# Side-chain substitutions in a three-helix minibinder against a DUF2188 domain-containing protein

## The starting complex

The target was a DUF2188 domain-containing protein from *Cupriavidus*, possibly one domain of a longer chain. All structures and binding outcomes described here were computed, and none was measured in an experiment.

Target sequence: MPRKEVHIVAAGDRWAVVADGGHGRETFRTLEDAIAAGAEKARQRQVELLIHGRDGHVRQRSTFVEGSPSL

Starting minibinder, 88 residues: MSERPPSFMSPEQRELFREFRRLLRLLRRARKEGKVSDRLRNIFLVEFYSFRSRPLSKEQLRRYRRFIRKIRELIESEIREAERRAAQ

This is the structural model for those sequences.
Amino acid sequence: MPRKEVHIVAAGDRWAVVADGGHGRETFRTLEDAIAAGAEKARQRQVELLIHGRDGHVRQRSTFVEGSPSL
Amino acid sequence: MSERPPSFMSPEQRELFREFRRLLRLLRRARKEGKVSDRLRNIFLVEFYSFRSRPLSKEQLRRYRRFIRKIRELIESEIREAERRAAQ
């Protein structure tokens, strides 16, 4: 089965966390709240988190495998 | 709420959480003034919320201690550079 990353994308004036197999997509007023939710979801699923800018381009790609922080 | 250490944390993890939280407050203030890049903010937030989400082993805590030291240096460096530019 292909693994699907978790994405954080702009949704109007809000931010959406998009994950594999979700029935609905949770939105947040701030990017910080979306990152909090998205990071938890990516860690639980052991997949990467991709944070998009408002222009749609990926600005940050983060891995959560093994709880190893990286710069 | 990001201010209270979750109850599952060991004393060692709580100590690091307090350091992380102090950096989070600095980051938020500096971001309001445009002194820290989107990149550093995103990296910091991802790791802060990962750190607080579960109990961590001693090895993982050693890795996070190193990360906190490094990212503090980077955040403070970006702040100093922004203030230097503003003073010119």

The minibinder sat against a target helix (Leu31 to Arg43), neighbouring strands, and the loop from Phe64 to Leu71. Its helix 2 supplied the centre of the interface: Leu45 and Tyr49 met the target helix, while Val46 and Ser50 lay against target Phe64. On helix 3, Tyr64, Phe67, Ile71 and Leu74 covered the loop, chiefly target Pro69 and Leu71. Arg28 on helix 1 formed a salt bridge with target Glu32. Each mutant below was built on the parent, meaning the best design up to that point.

## The central face of helix 2

The first mutant combined p.Val46Tyr with p.Leu74Gly. Val46 had rested on target Phe64, and Leu74, on helix 3, on target Leu71. The modelled interaction got much weaker, and the parent was retained. No reliable pose emerged, so new contacts could not be read. A plausible reason is that tyrosine was too bulky for valine's place, while glycine offered no side chain to cover Leu71.

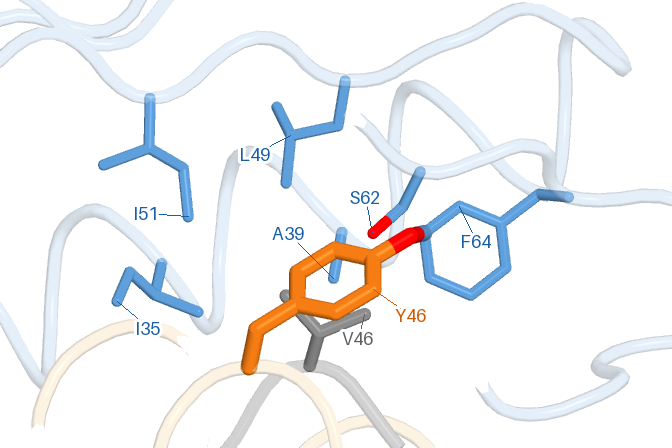
Close-up of p.Val46Tyr, with the old side chain in gray, the new one in orange and target Ile35, Ala39, Leu49, Ile51, Ser62 and Phe64 in blue. The close-ups each come from a single predicted structure, whose polar contacts are dashed; the text goes by what most predictions agree on, which may be fewer bonds.

Next came p.Asn42Met and p.Leu45Gln. Asn42 had touched target Ile51 and Gln60; Leu45 had covered the side chains of target Glu32 and Ile35. With both substitutions the modelled interaction got weaker, leaving the parent in place. The binder adopted a different pose, in which Met42 met only Gln60, and Gln45 hydrogen-bonded to Gln60 and to the backbone of Arg59. Polar glutamine was probably a poor substitute for leucine beside Ile35.

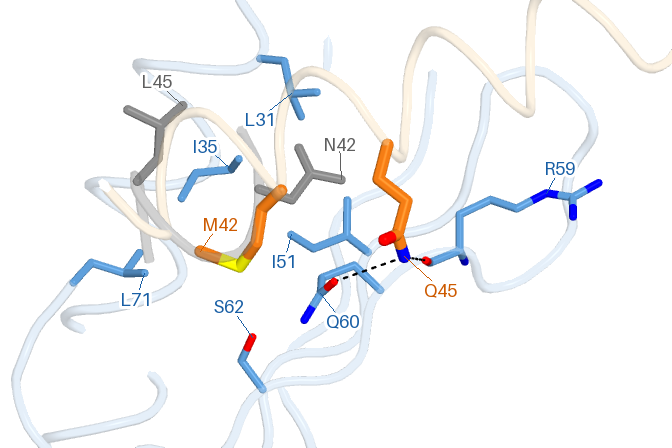
Close-up of p.Asn42Met and p.Leu45Gln, with target Leu31, Ile35, Ile51, Arg59, Gln60, Ser62 and Leu71 drawn.

The following mutant carried p.Tyr49Leu and p.Tyr64Arg. Tyr49 had hydrogen-bonded to target Glu32 and packed over Ala36, whereas Tyr64 had covered target Gly67 and Pro69. Much weaker was the verdict on the modelled interaction, and the parent stood. The pose was too uncertain to show replacement contacts. Leucine cannot form tyrosine's side-chain hydrogen bond, which may have contributed.

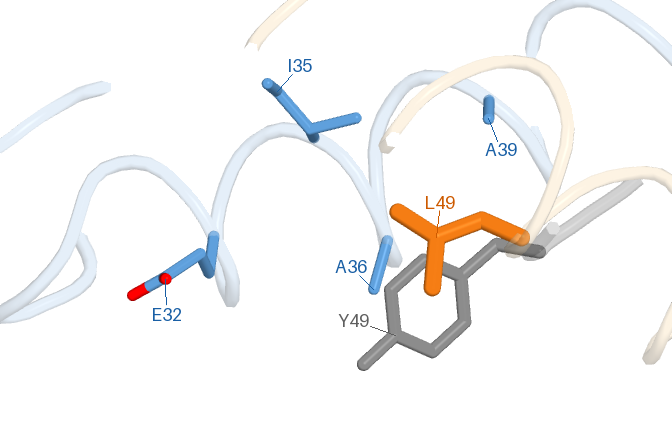
Close-up of p.Tyr49Leu, with target Glu32, Ile35, Ala36 and Ala39 drawn.

## The Pro69 loop and the Arg43 side

p.Glu47Asp and p.Phe67Trp were then introduced together. Glu47 had touched target Pro69 and hydrogen-bonded to the backbone of Ser70; Phe67 had spanned target Pro69, Ser70 and Leu71. The modelled interaction got weaker, so neither substitution was kept. Asp47 hydrogen-bonded to Ser68 and Ser70, but the pose shifted. Trp67 moved onto Val65, Gly67, Ser68 and Pro69, and the binder's Ile43, Phe67 and Lys70 positions all lost Leu71. The larger indole may have fitted less well here.

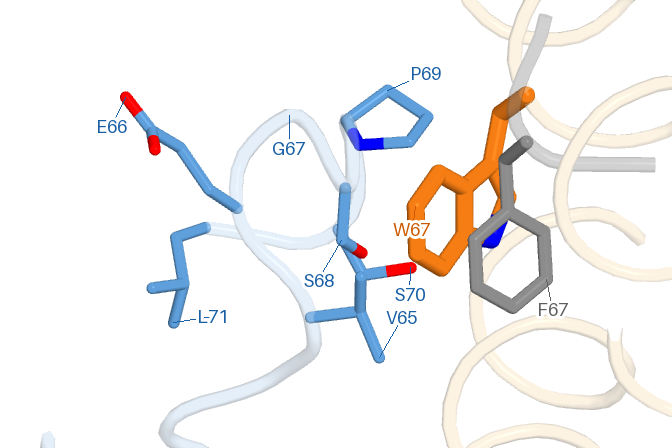
Close-up of p.Phe67Trp, with target Val65, Glu66, Gly67, Ser68, Pro69, Ser70 and Leu71 drawn.

Another mutant paired p.Glu47Val with p.Ser50Trp. The parent's Glu47 contacts were those just described, and Ser50 had rested on target Phe64. The modelled interaction was essentially unchanged, and the parent was kept. Val47 still touched Pro69 but lost the hydrogen bond. Trp50 spread over Ala39, Arg43, Ser62, Thr63 and Phe64 and hydrogen-bonded to the backbone of Ala39, while binder Val46 lost Phe64 and binder Ser53 lost its hydrogen bond to Arg43. These contacts do not explain why so much added surface brought no predicted gain.

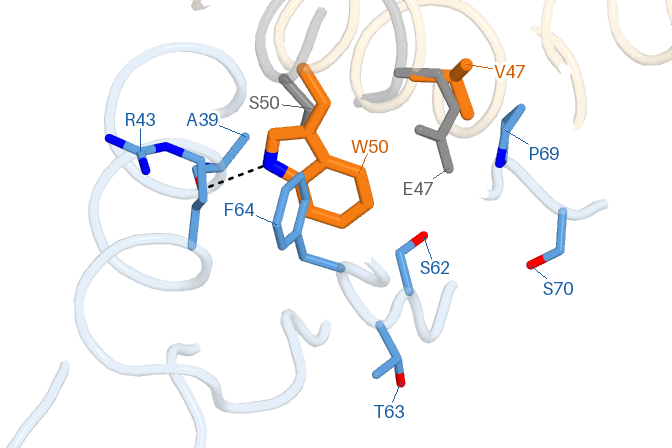
Close-up of p.Ser50Trp and p.Glu47Val, with target Ala39, Arg43, Ser62, Thr63, Phe64, Pro69 and Ser70 drawn.

In p.Ser53Trp with p.Arg63Trp, two polar residues were replaced. Ser53 had hydrogen-bonded to target Arg43, and Arg63 to target Ser68. This mutant's modelled interaction got much weaker, and the parent was unchanged. No trustworthy pose was available to compare. Two bulky, mostly apolar rings were probably poor replacements for these smaller or charged hydrogen-bonding side chains.

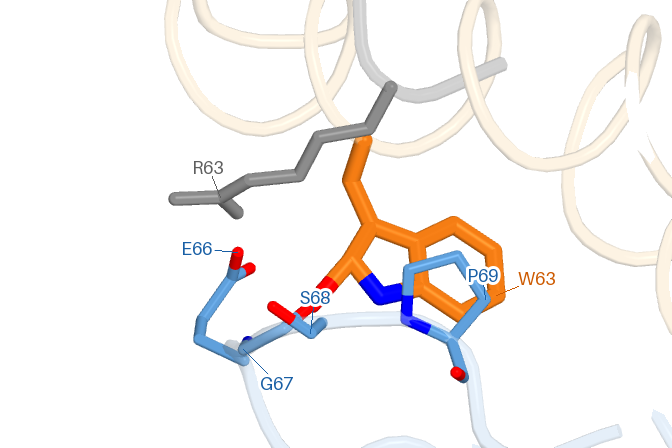
Close-up of p.Arg63Trp, with target Glu66, Gly67, Ser68 and Pro69 drawn.

## Polar contacts around Glu32, Ser68 and Ser70

Three substitutions followed at once: p.Arg28Val, p.Arg41Met and p.Lys70His. Arg28 had paired with target Glu32, Arg41 had made only light contact with target Leu31, and Lys70 had lain along target Leu71. The modelled interaction got much weaker, and all three were dropped. The model settled on no dependable pose. Uncharged valine could not form a salt bridge with Glu32, a likely part of the loss.

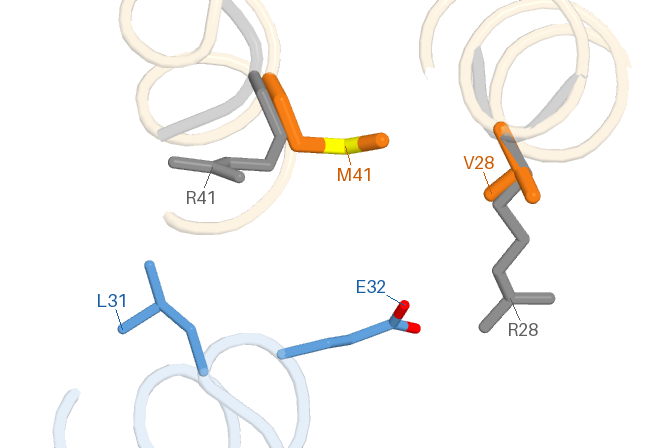
Close-up of p.Arg28Val and p.Arg41Met laid onto the earlier design's pose, with target Leu31 and Glu32 drawn.

p.Ile43Gln was tested with p.Leu56Ser. Ile43 had packed against target Leu71; Leu56, in the loop after helix 2, had no lasting target contact. The modelled interaction got stronger, and both substitutions entered the parent. Gln43 kept Leu71 and added a hydrogen bond to the backbone of Ser70, while Ser56 lightly touched Arg43. Binder Arg39, through its backbone, and Asn42 also gained hydrogen bonds to target Gln60. Glutamine may have suited this spot by combining reach with polarity.

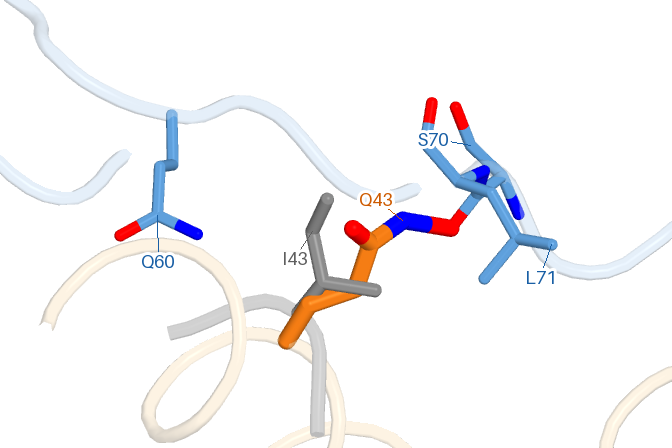
Close-up of p.Ile43Gln, with target Gln60, Ser70 and Leu71 drawn.

On this new parent, p.Tyr49Phe was joined by p.Arg63Tyr. Tyr49 hydrogen-bonded to target Glu32 and covered Ala36, and Arg63 lay on target Ser68 and Pro69. The modelled interaction got much weaker; the parent remained. Phe49 still covered Glu32, Ile35 and Ala36, but without a hydrogen bond, and Tyr63 kept only Pro69. Since phenylalanine differs from tyrosine only by the missing hydroxyl, loss of that polar link is a reasonable partial explanation.

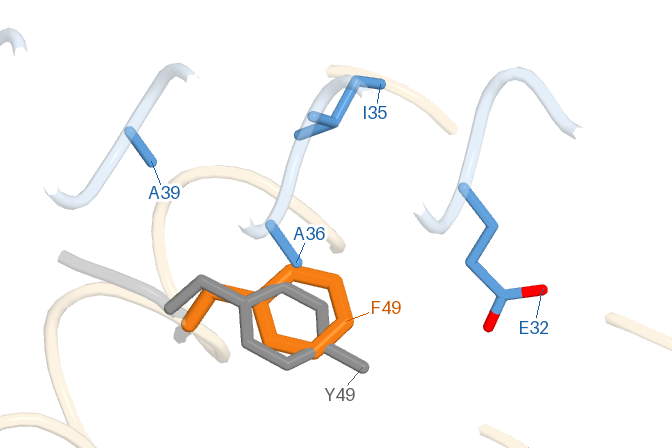
Close-up of p.Tyr49Phe, with target Glu32, Ile35, Ala36 and Ala39 drawn.

p.Gln43Glu and p.Arg63Ala were combined next. Gln43 had the Ser70 backbone hydrogen bond and the Leu71 contact, and Arg63 again covered target Ser68 and Pro69. The result was a much weaker modelled interaction, and the parent was retained. Glu43 only grazed Gln60 and Leu71, Ala63 reached Pro69 alone, and binder Tyr49 lost its hydrogen bond to Glu32. Glutamate's added charge and alanine's short side chain may both have been unfavourable.

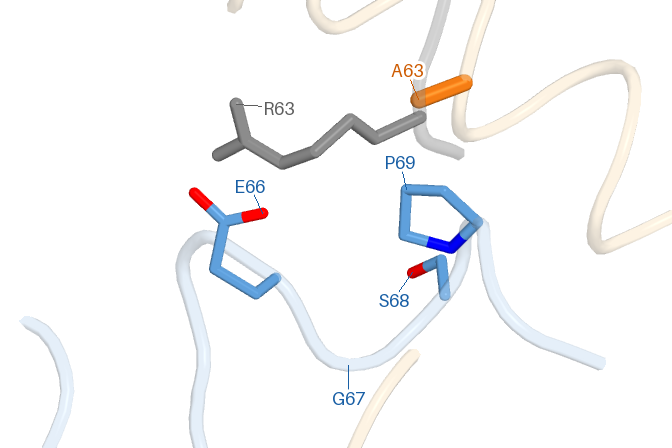
Close-up of p.Arg63Ala, with target Glu66, Gly67, Ser68 and Pro69 drawn.

## Target Gln60 and its apolar neighbours

p.Arg39Trp and p.Gln60Ile changed helices 2 and 3. Arg39 had packed on target Gln60 and hydrogen-bonded to it through its own backbone; the binder's Gln60 had only lightly met target Arg43. The modelled interaction got stronger, and both changes joined the parent. Trp39 preserved the Gln60 contacts and added Leu71, while binder Ile60 settled on Gly67. The broad aromatic ring probably covered this mixed surface well.

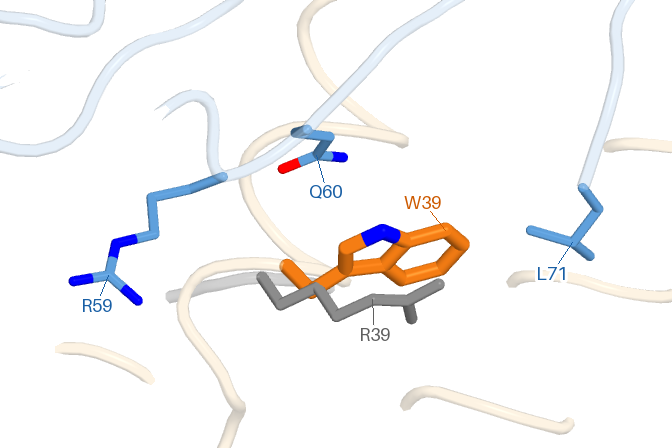
Close-up of p.Arg39Trp, with target Arg59, Gln60 and Leu71 drawn.

The next pair was p.Asn42Asp and p.Ile71Lys. Asn42 had touched target Ile35 and Ile51 and hydrogen-bonded to Gln60, and binder Ile71 had packed against target Leu71. Once more the modelled interaction got much weaker, and the parent was kept. Its pose was too uncertain for contacts to be assigned. Both substitutions put a charge beside apolar target residues, which was likely costly.

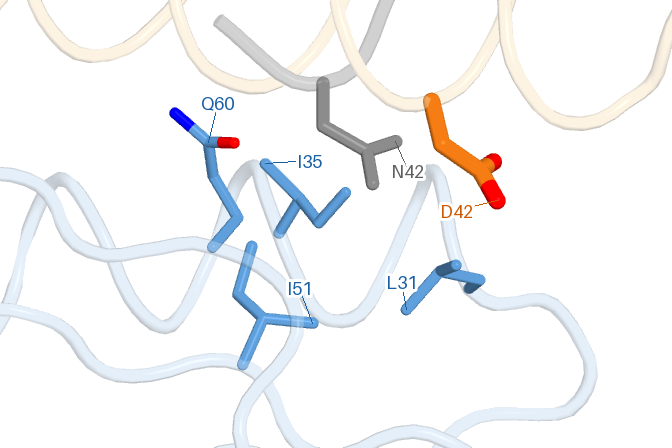
Close-up of p.Asn42Asp, with target Leu31, Ile35, Ile51 and Gln60 drawn.

p.Arg28Tyr accompanied p.Gln43Leu. Arg28 held its salt bridge with target Glu32, and Gln43 hydrogen-bonded to target Gln60, Ser62 and the backbone of Ser70. The modelled interaction got much weaker, so the parent persisted. Tyr28 found no stable target partner, and Leu43 touched only Leu71. Binder Tyr49 also lost its bond to Glu32. The two new side chains could not replace the lost salt bridge and hydrogen bonds.

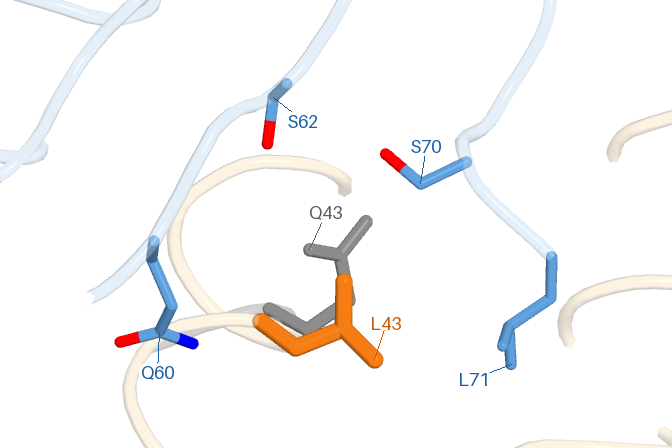
Close-up of p.Gln43Leu, with target Gln60, Ser62, Ser70 and Leu71 drawn.

## Arg43, Glu32 and the loop at Glu66

p.Ser50Ala and p.Arg54Gly altered the end of helix 2 and the loop beyond it. Ser50 had hydrogen-bonded to target Arg43 and touched Phe64; Arg54 had packed on Arg43 while forming a salt bridge with target Glu66. The modelled interaction got stronger, and the parent took on both. Ala50 kept Arg43 and Phe64 in contact, and the backbones of Ala50, Gly54 and Pro55, with the side chain of Ser56, hydrogen-bonded to Arg43. Removing a positive charge close to Arg43 may have outweighed losing the Glu66 salt bridge.

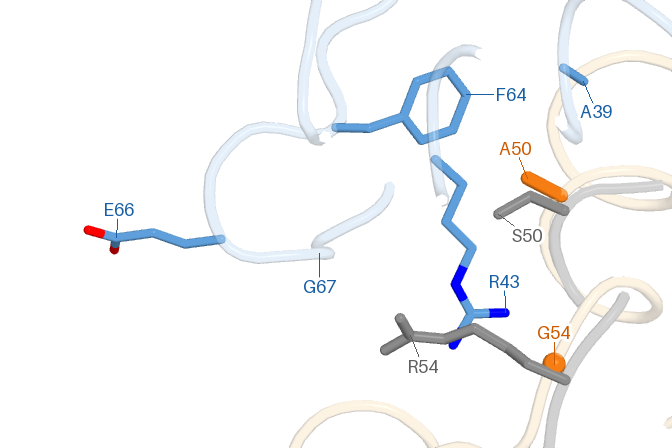
Close-up of p.Ser50Ala and p.Arg54Gly, with target Ala39, Arg43, Phe64, Glu66 and Gly67 drawn.

p.Arg28His and p.Tyr49Met both affected target Glu32, to which Arg28 was salt-bridged and Tyr49 hydrogen-bonded. The modelled interaction got much weaker, and neither was adopted. His28 had no stable target contact, and Met49 retained only Ala36. Losing both polar links to Glu32 probably mattered.

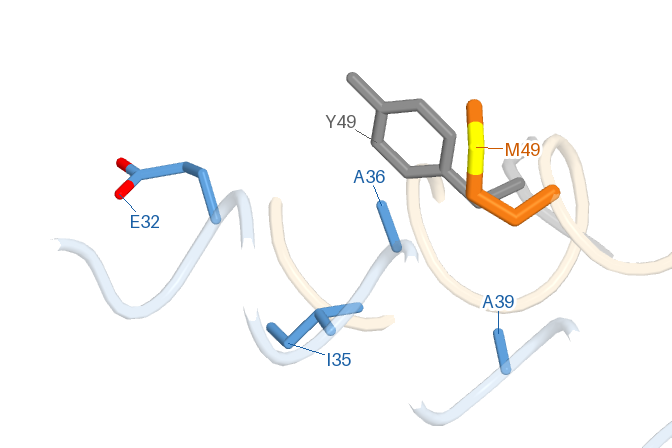
Close-up of p.Tyr49Met, with target Glu32, Ile35, Ala36 and Ala39 drawn.

The next mutant held p.Tyr49Trp, p.Ile60Met and p.Arg63Glu. Tyr49 retained its Glu32 hydrogen bond and Ala36 contact, binder Ile60 lay on target Gly67, and Arg63 hydrogen-bonded to target Ser68 beside Pro69. The modelled interaction got much weaker, and the parent stayed. Trp49 covered Ala36, Ala39, Glu40, Arg43 and Phe64 but lost Glu32; Met60 made only light contacts, and Glu63 lost its hydrogen bond. A negative charge at position 63, near target Glu66, was probably unhelpful.

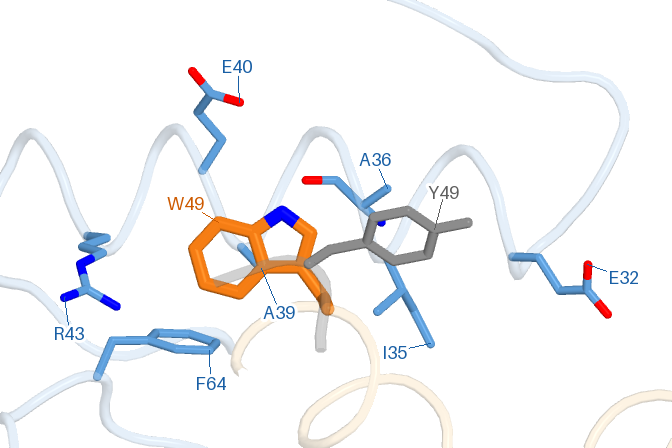
Close-up of p.Tyr49Trp, with target Glu32, Ile35, Ala36, Ala39, Glu40, Arg43 and Phe64 drawn.

p.Gln43Thr, p.Glu47Ala and p.Phe67Leu were made together. Gln43 by then only lightly touched target Gln60, Ser62 and Ser70, Glu47 lay on target Pro69, and Phe67 covered Pro69 and Leu71. The modelled interaction got stronger, and all three were carried into the parent. Thr43 hydrogen-bonded to Gln60, Ala47 just met Pro69, and Leu67 kept both of its predecessor's contacts. Binder Arg63 gained a salt bridge with Glu66, and Tyr64 a hydrogen bond to the backbone of Gly67. Leucine's smaller apolar side chain evidently sufficed for the loop contacts.

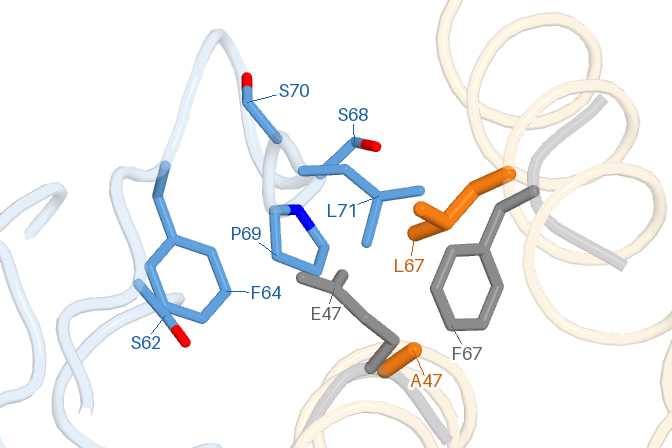
Close-up of p.Phe67Leu and p.Glu47Ala, with target Ser62, Phe64, Ser68, Pro69, Ser70 and Leu71 drawn.

## The complete interface

This last mutant was the best design overall, with a much stronger modelled interaction than the starting minibinder and a confidently predicted interface.

Final minibinder: MSERPPSFMSPEQRELFREFRRLLRLLRRARKEGKVSDWLRNTFLVAFYAFRSGPSSKEILRRYRRLIRKIRELIESEIREAERRAAQ

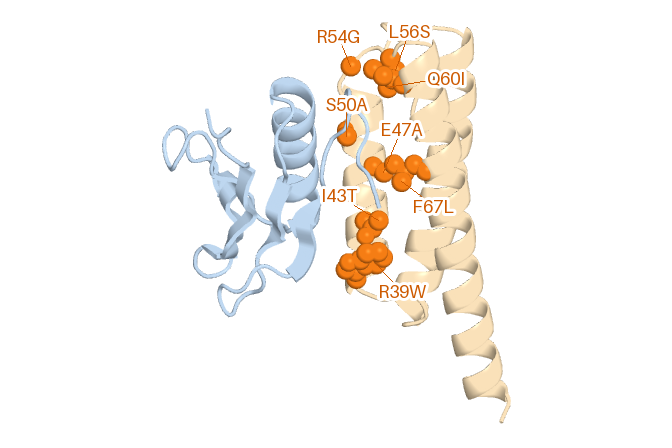
The whole final complex, with the target in pale blue, the binder in pale orange and side chains that differ from the start as orange spheres.

## What this target wants from a binder

The predictions favored arginine at position 28, facing target Glu32; valine, tyrosine and histidine each appeared in much weaker mutants. Tyrosine was favored at position 49, where it joined a hydrogen bond to Glu32 with cover over Ala36. Leucine, phenylalanine, methionine and tryptophan all lost ground there, though always alongside other substitutions. Arginine at position 63 likewise outlasted tryptophan, tyrosine, alanine and glutamate, consistent with a need for a long, positively charged side chain near Ser68 and Glu66.

Position 43 favored a modest polar residue, glutamine and then threonine, near target Gln60; glutamate and leucine fared poorly in combination. Asparagine at 42 and leucine at 45 were preferred over the alternatives tried. Around target Pro69 and Leu71, apolar side chains at 67 and 71 appeared suitable, with leucine acceptable at 67 and tryptophan less so. Near target Arg43, small residues at 50 and 54 accompanied a predicted gain, and extra bulk at 50 brought none.

The patterns to avoid were charge against the apolar patches, loss of the polar partners of Glu32, and bulk that displaced the helices. Because every mutant combined substitutions, these preferences remain tentative for any single position.